Reshaping a nanobody against a DUF982 protein

The surface this nanobody covered was mostly helical: a patch of the DUF982 domain-containing protein from a Neorhizobium species, with hydrophobic side chains interspersed with aspartates, arginines and a tyrosine. All structures and binding effects here are model predictions, not experimental findings.

Target: MDNPKVATVKVRLPGEGAYRELTSIVDLADALMKEWPFEGSSPARYRARVKCLDAMNGLCGPEDARTAFIAACREAGIDFVSGWSVCLKRRSEF

Starting nanobody: QVQLVESGGGLVQAGASLRLSCAASGSIASAGLGVTGWYRQAPGKQRELVAAIHSGGDEPNYADSVKGRFTISRDRAKNMVYLQMNSLKPEDTAVYYCNFVWYSKSKFEDSWGQGTQVTVSS

Predicted structure:
Amino acid sequence: MDNPKVATVKVRLPGEGAYRELTSIVDLADALMKEWPFEGSSPARYRARVKCLDAMNGLCGPEDARTAFIAACREAGIDFVSGWSVCLKRRSEF
Amino acid sequence: QVQLVESGGGLVQAGASLRLSCAASGSIASAGLGVTGWYRQAPGKQRELVAAIHSGGDEPNYADSVKGRFTISRDRAKNMVYLQMNSLKPEDTAVYYCNFVWYSKSKFEDSWGQGTQVTVSS
Repeated sequence: MDNPKVATVKVRLPGEGAYRELTSIVDLADALMKEWPFEGSSPARYRARVKCLDAMNGLCGPEDARTAFIAACREAGIDFVSGWSVCLKRRSEF
Repeated sequence: QVQLVESGGGLVQAGASLRLSCAASGSIASAGLGVTGWYRQAPGKQRELVAAIHSGGDEPNYADSVKGRFTISRDRAKNMVYLQMNSLKPEDTAVYYCNFVWYSKSKFEDSWGQGTQVTVSS
């Protein structure tokens, strides 16, 4: 099976000393299903897991899964950085 | 390993109904959350998604061409997924496959059934 790429999300799970870069559906799924630090069901975690499966099946785009993953991090209070944007501005020379 | 066996295909008249079944066996209990899909392939065409349902039983997905006519459902106790096909058209003629995708051991895995033929005569 292909492993679709996503725009980078950096996360710092409880007990880890540094941010980890997540760049693919498998990376998101590893965090959600194998390494998630909290017990119990949460709506945003469940939805993110579903979106990862959907992306692997071609039922949604990979960025839909990334969006759901970020929502799961917010719900859980997990540290993350997702502010990748390309701002191309012309600068005046000084 | 997960094994899938389709059944319920056959030859029917246009306007009839059929119910396809997908029986799952093997290591399905360890899969946790997965998705079962029905796909079809007509002669000379690419395989296309028909319907999908998650093991959690959430909102099913359908191809536009079958919405309102086909219903996907499951029986958790029997590890069965069904495709109820109503108002069949000659255009629905294809080999129908079930597929299961799940996450295990840091990867996504899939399994496919052998397929069951559905033929709809006009």

Residues are numbered sequentially along each chain, not by an antibody scheme. At the start, the binder's CDR1 lay against target L53 and its neighbors, CDR2 met target Y46, V50 and D54, and CDR3 covered the stretch from target I25 to K34 and reached target M1. Every swap was in the binder, and each variant was made from and compared with the best design so far, called the reference.

G56E on the target: a probable wash. The CDR2 glycine had only grazed target Y46. Glutamate packed against that ring, gained a backbone hydrogen bond to it and formed a salt bridge with target R49. The charges matched, but these contacts brought no clear benefit, and the swap was not kept.

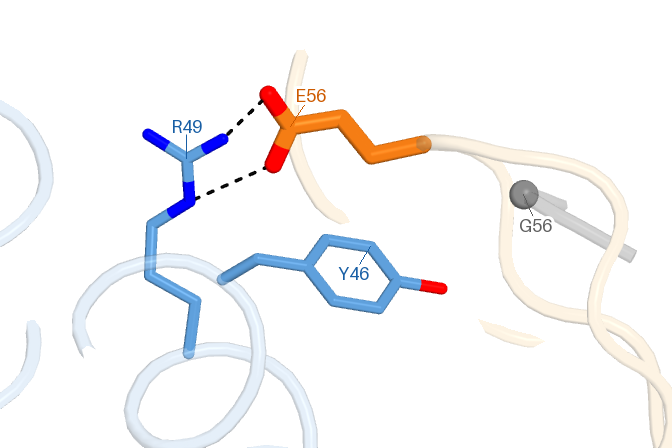
G56E beside target Y46 and R49, with the old side chain gray, the new one orange and target residues blue. Throughout, dashed lines are the polar contacts of just the one model drawn; the text follows the consensus of the predictions, so the two can differ.

Against the reference, H54Y was predicted to make a better binder. The CDR2 histidine had rested on target V50 and hydrogen-bonded to target D54. Tyrosine did both and also reached target L53, so its larger ring probably covered more hydrophobic surface while still satisfying the aspartate. This became the reference.

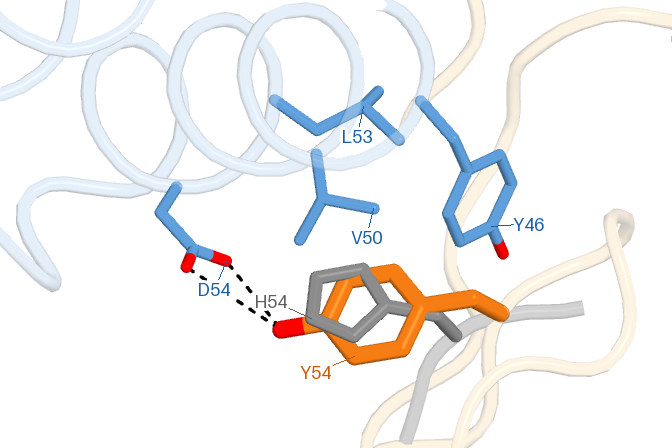
H54Y with target Y46, V50, L53 and D54.

Following V35A+D110M, the binder was expected to hold the target about as tightly as the reference did. Alanine in CDR1 still touched target L53, while methionine in CDR3 traded target M1 for N57. Binder V101 also lost touch with target M1. The pair was set aside.

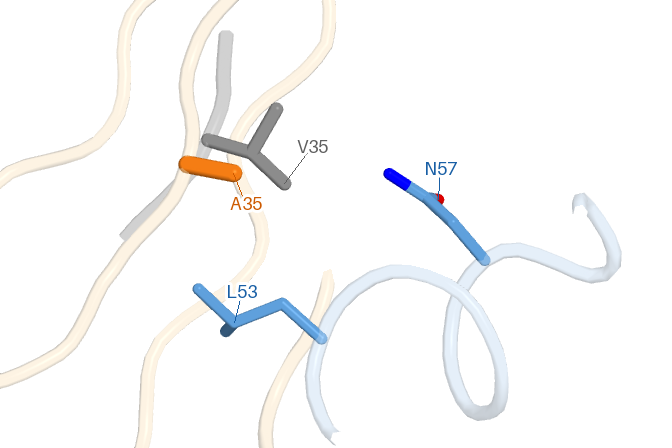
V35A with target L53 and N57.

For Y54H+G56E+Y103F+E109K, predicted binding was lower. Histidine kept tyrosine's partners, E56 again paired with target R49, and K109 remained peripheral. In CDR3, F103 packed on target A29, D30 and M33 without the old hydrogen bond to D30. Undoing the earlier gain at position 54 was a plausible cause, though the contacts did not settle it.

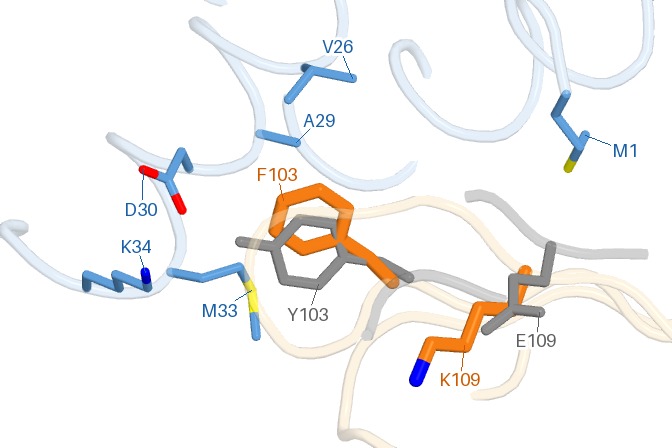
Y103F and E109K with target M1, V26, A29, D30, M33 and K34.

Introducing V101L+Y103F increased the binder's predicted affinity. In CDR3, valine had touched target M1 and N57, whereas the longer leucine met M1 and L53. Phenylalanine again gave up the hydrogen bond to target D30 and packed against it instead, and binder S106 lost its bond to target K34. Better hydrophobic packing may have outweighed those losses, though neither swap could be credited alone. Both entered the reference.

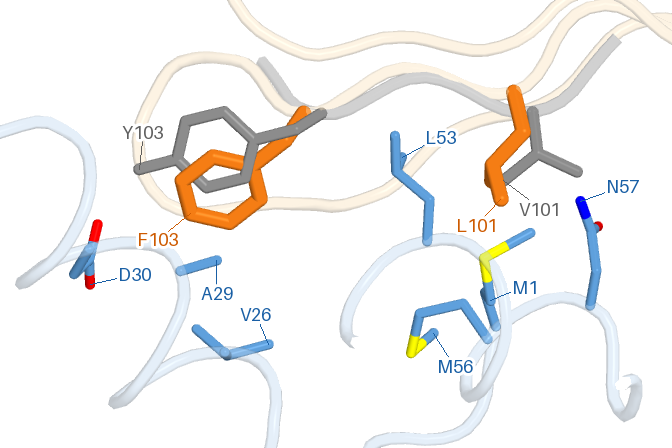
Y103F and V101L with target M1, V26, A29, D30, L53, M56 and N57.

Y54L on the target: a probable severe impairment. Tyrosine had lain across target V50, L53 and D54, hydrogen-bonding to the last. With leucine, no reliable binding pose emerged. Leucine has neither a flat ring nor a polar tip, which suggested that hydrophobicity alone was not enough here.

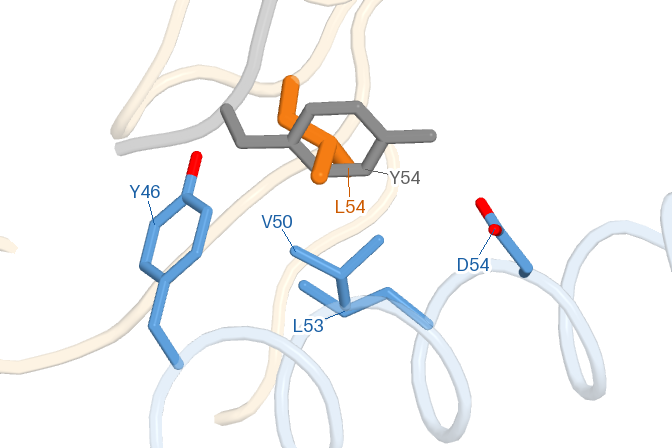
Y54L with target Y46, V50, L53 and D54.

Compared with the reference, A31S+G57Y was predicted to leave binding essentially unchanged. Serine in CDR1 only brushed target M33, where alanine had made no consistent contact. In CDR2, tyrosine replaced a glycine that skimmed target Y46, and settled on Y46 and V50. The added coverage did not pay off, and neither swap was retained.

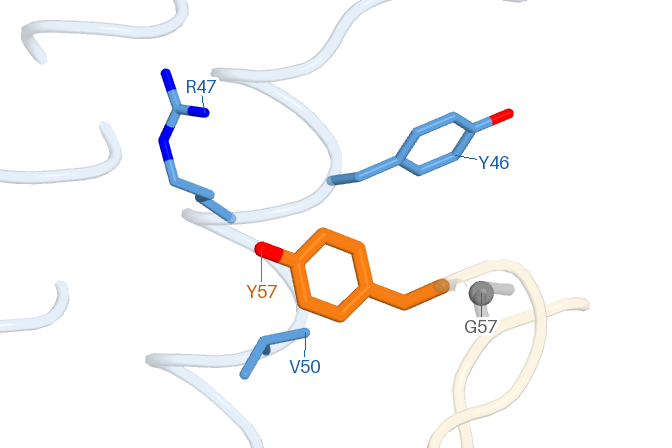
G57Y with target Y46, R47 and V50.

With L33F+G34A+G56E+G57Y, the binder was expected to grip more tightly. In CDR1, F33 kept leucine's contacts with target M33, R49 and L53 and added A29, while A34, like glycine, hardly met L53. E56 and Y57 both packed on target Y46, with E56 also pairing with target R49. The binder's unchanged E59 now packed on and hydrogen-bonded to Y46, and formed a salt bridge with target R47.

Both CDR2 swaps had appeared in neutral variants, so the gain could have come from CDR1 or from the swaps working together. All were carried into the new reference.

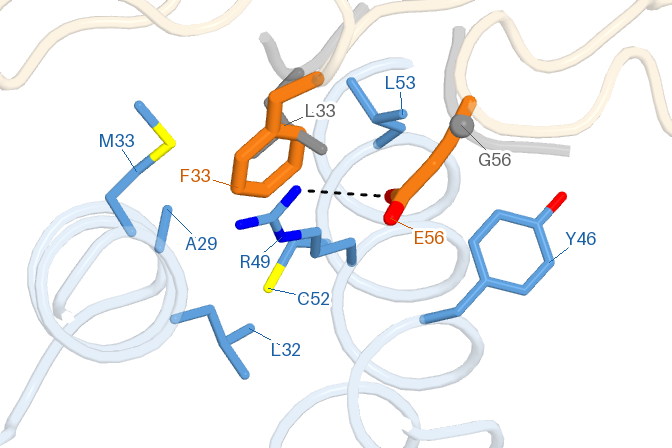
L33F and G56E with target A29, L32, M33, Y46, R49, C52 and L53.

For A34Y+Y57F+F108I+D110W, modelled binding was far lower. The nanobody took a different pose, with Y34 and F57 making no lasting target contact. In CDR3, F108 had spanned target I25, V26, A29, L53 and M56. Isoleucine kept only V26 and M56 of these and moved toward target M1 and N3, while W110 spread over target M1, M56 and N57. Losing the ring at 108 or crowding position 34 may have dislodged the binder.

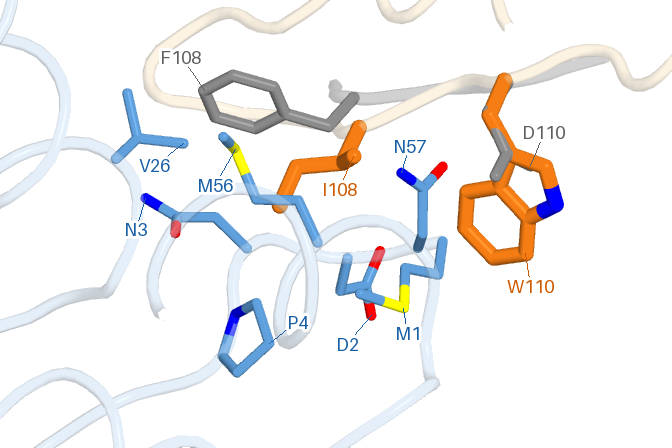
F108I and D110W with target M1, D2, N3, P4, V26, M56 and N57, the old binder laid onto the new pose.

Introducing S106G left computed affinity about the same. This CDR3 serine had been hydrogen-bonded to target D30, and glycine only grazed target V26 and D30. The bond seemed dispensable, perhaps because water could serve equally well. The reference kept its serine.

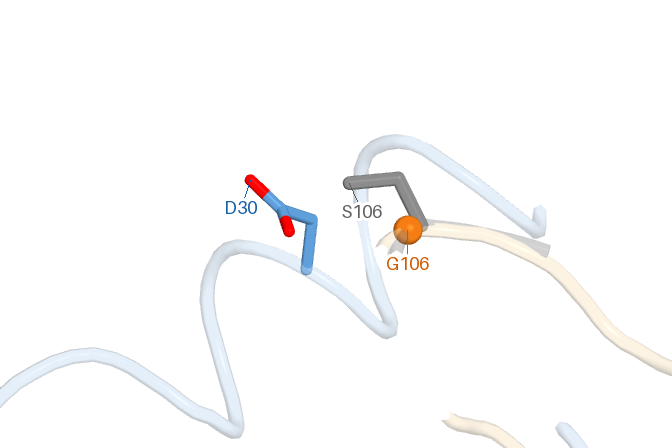
S106G beside target D30.

L101S+F103P on the target: probably a major setback. Leucine had been touching target M1, L53 and N57, and phenylalanine had covered target A29, D30 and M33. The variant had no dependable pose. Both swaps removed hydrophobic bulk, and proline also restricts the backbone, so lost packing or a distorted CDR3 could have been responsible.

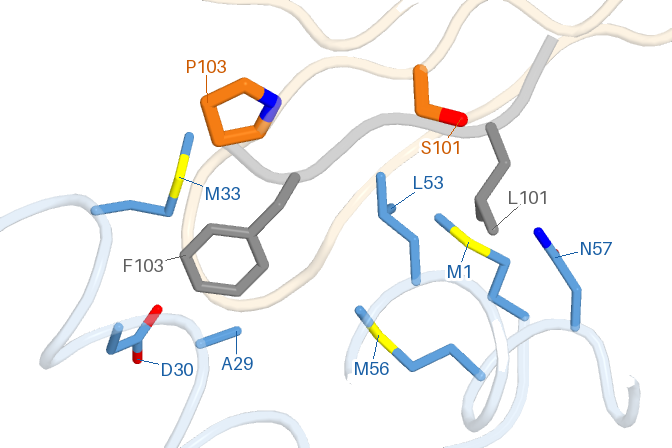
L101S and F103P with target M1, A29, D30, M33, L53, M56 and N57.

Against the reference, E109K was predicted to make little difference. Glutamate and lysine both barely reached target M1, although neighboring binder F108 picked up a contact with it. Charge seemed unimportant at this edge of CDR3, and the swap was dropped.

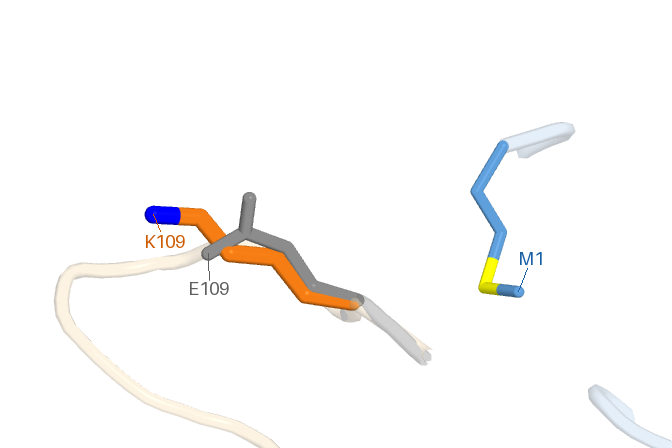
E109K beside target M1.

Following Y54R, the binder was expected to bind much less tightly. Arginine formed a salt bridge with target D54 and still touched V50, but lost tyrosine's packing on L53 and D54. Binder E59 also lost its packing on target Y46 and its salt bridge with R47. A complementary charge apparently could not replace the ring, which may also have helped seat the rest of CDR2.

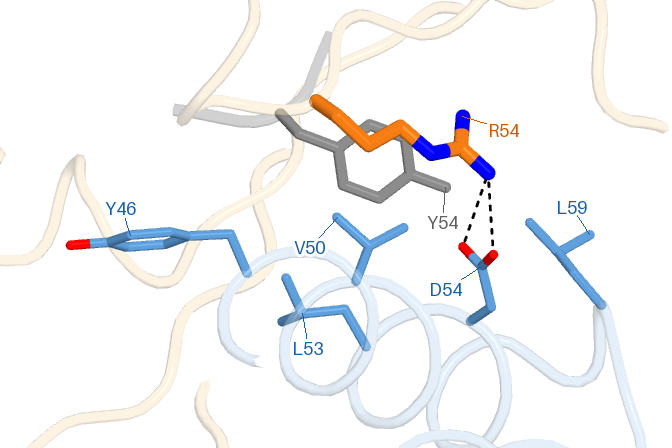
Y54R with target Y46, V50, L53, D54 and L59.

For A34G+Y54R+L101I+F108L, predicted binding was much weaker. No trustworthy pose remained, so the new contacts could not be read. Y54R had already been very costly alone and could have accounted for the result. That left open the effects of trimming position 34 and reshaping the CDR3 side chains that met target L53.

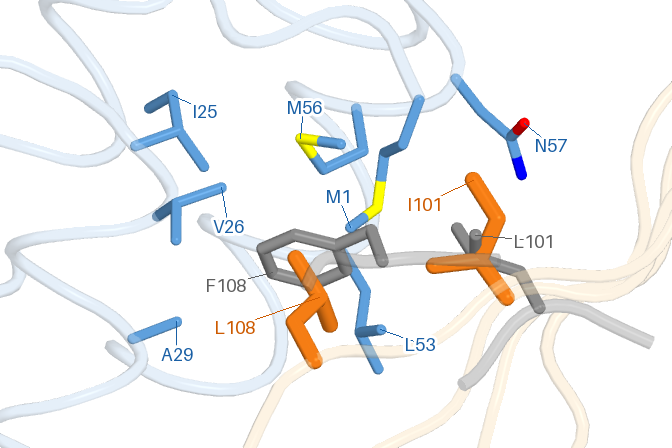
F108L and L101I with target M1, I25, V26, A29, L53, M56 and N57.

Introducing Y54M+Y57V+E59W+L101N sharply decreased modelled affinity. Methionine lay against target Y46, R49 and V50, abandoning L53 and D54. V57 stayed on target Y46. W59 packed on target P43 and Y46 but lacked glutamate's hydrogen bond and salt bridge. N101 kept target L53 and hydrogen-bonded to N57 while losing M1. The polar partners lost from CDR2 may have mattered, but no single swap could be blamed.

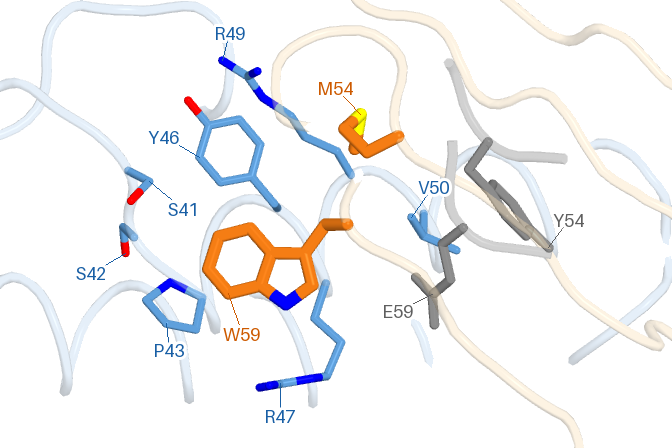
Y54M and E59W with target S41, S42, P43, Y46, R47, R49 and V50.

F33G on the target: a probable impairment. Phenylalanine had bridged target A29, M33, R49 and L53, while glycine only skimmed M33 and L53. A regained hydrogen bond from binder S106 to target K34 did not compensate. This supported a filling role for the side chain, without showing that phenylalanine beat the original leucine.

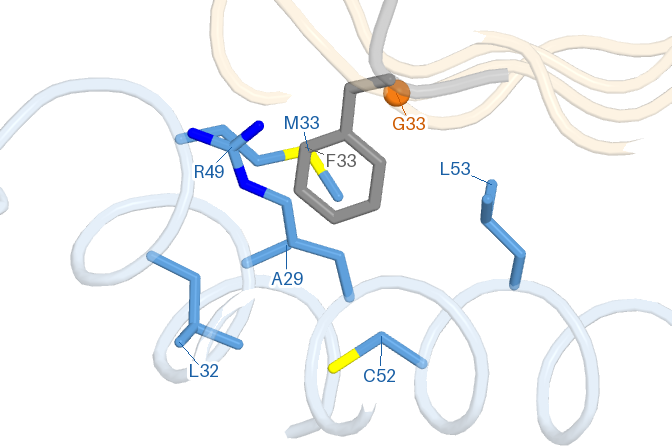
F33G with target A29, L32, M33, R49, C52 and L53.

Relative to the reference, F108S was predicted to make a far poorer binder. Replacing the ring that lay among target I25, V26, A29, L53 and M56 with a small polar group left no convincing pose. Because the swap came alone, it was the clearest sign that this hydrophobic site anchored CDR3.

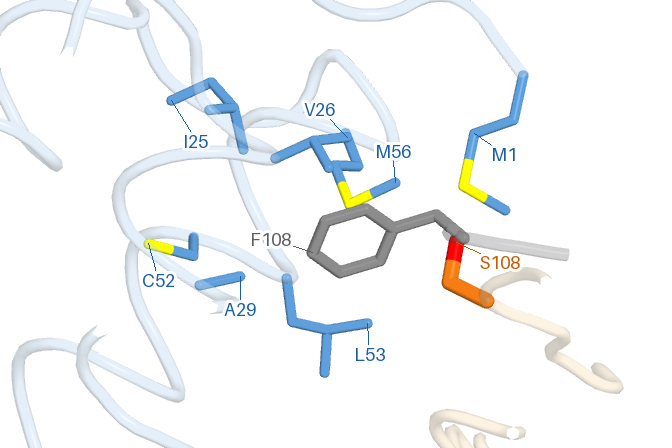
F108S with target M1, I25, V26, A29, C52, L53 and M56.

After A34M+Y54I+E56D+D110S, the binder was expected to hold on far more weakly. The pose shifted, and I54 met target M33 instead of V50, L53 and D54. The shorter aspartate at 56 lost target Y46 and R49, M34 found no steady partner, and S110 left target M1 to graze N57. Binder F33 also slid off target R49 and L53. The result fitted the earlier losses on removing Y54, though the other swaps may have contributed.

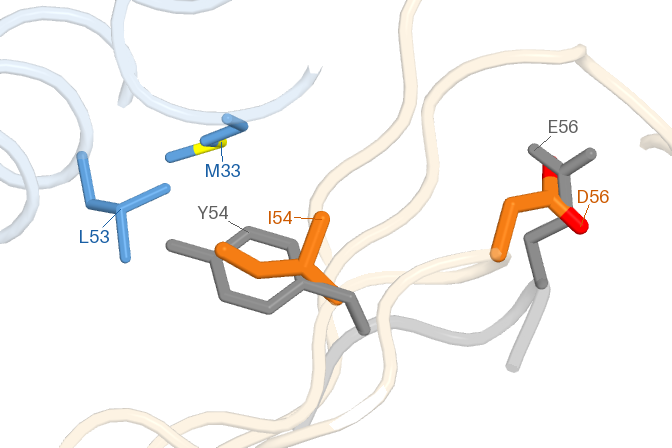
Y54I and E56D with target M33 and L53, the old binder laid onto the new pose.

The best design overall carried L33F+G34A+H54Y+G56E+G57Y+V101L+Y103F. It was predicted to bind far better than the starting nanobody, with a confidently modelled interface.

Final nanobody: QVQLVESGGGLVQAGASLRLSCAASGSIASAGFAVTGWYRQAPGKQRELVAAIYSEYDEPNYADSVKGRFTISRDRAKNMVYLQMNSLKPEDTAVYYCNFLWFSKSKFEDSWGQGTQVTVSS

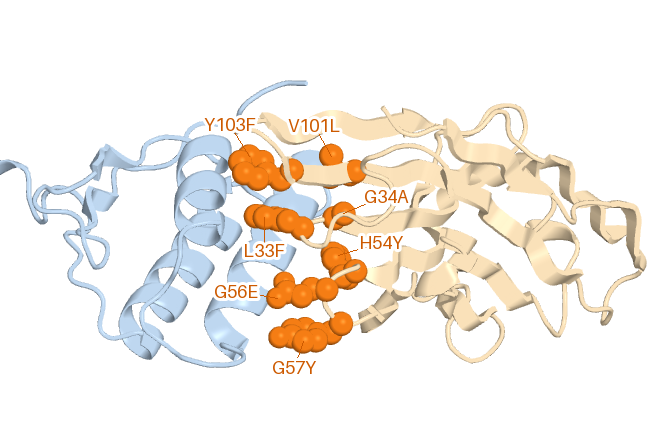
The final complex, with the target pale blue, the binder pale orange and side chains that differ from the start as orange spheres.

The predictions favor a binder that covers the hydrophobic surface around target L53 from several sides. The strongest evidence is for Y54, whose ring lies on target V50 and L53 while it hydrogen-bonds to D54, and for F108, which fills the site lined by target I25, V26, A29, L53 and M56. Position 33 wants a bulky hydrophobic side chain too. L101 and F103 extend the cover toward target M1 and M33, though they were only changed alongside other residues.

Around target Y46, the favored arrangement combines Y57 with glutamates at 56 and 59 facing target R49 and R47, although E56 alone gave no predicted gain. Positions 106 and 109 appear tolerant, and position 34 is safest kept small, with the caveat that bulky residues there appeared only in combinations. Above all, the predictions favor avoiding aliphatic or charged replacements for Y54 and keeping the large side chains at 33 and 108.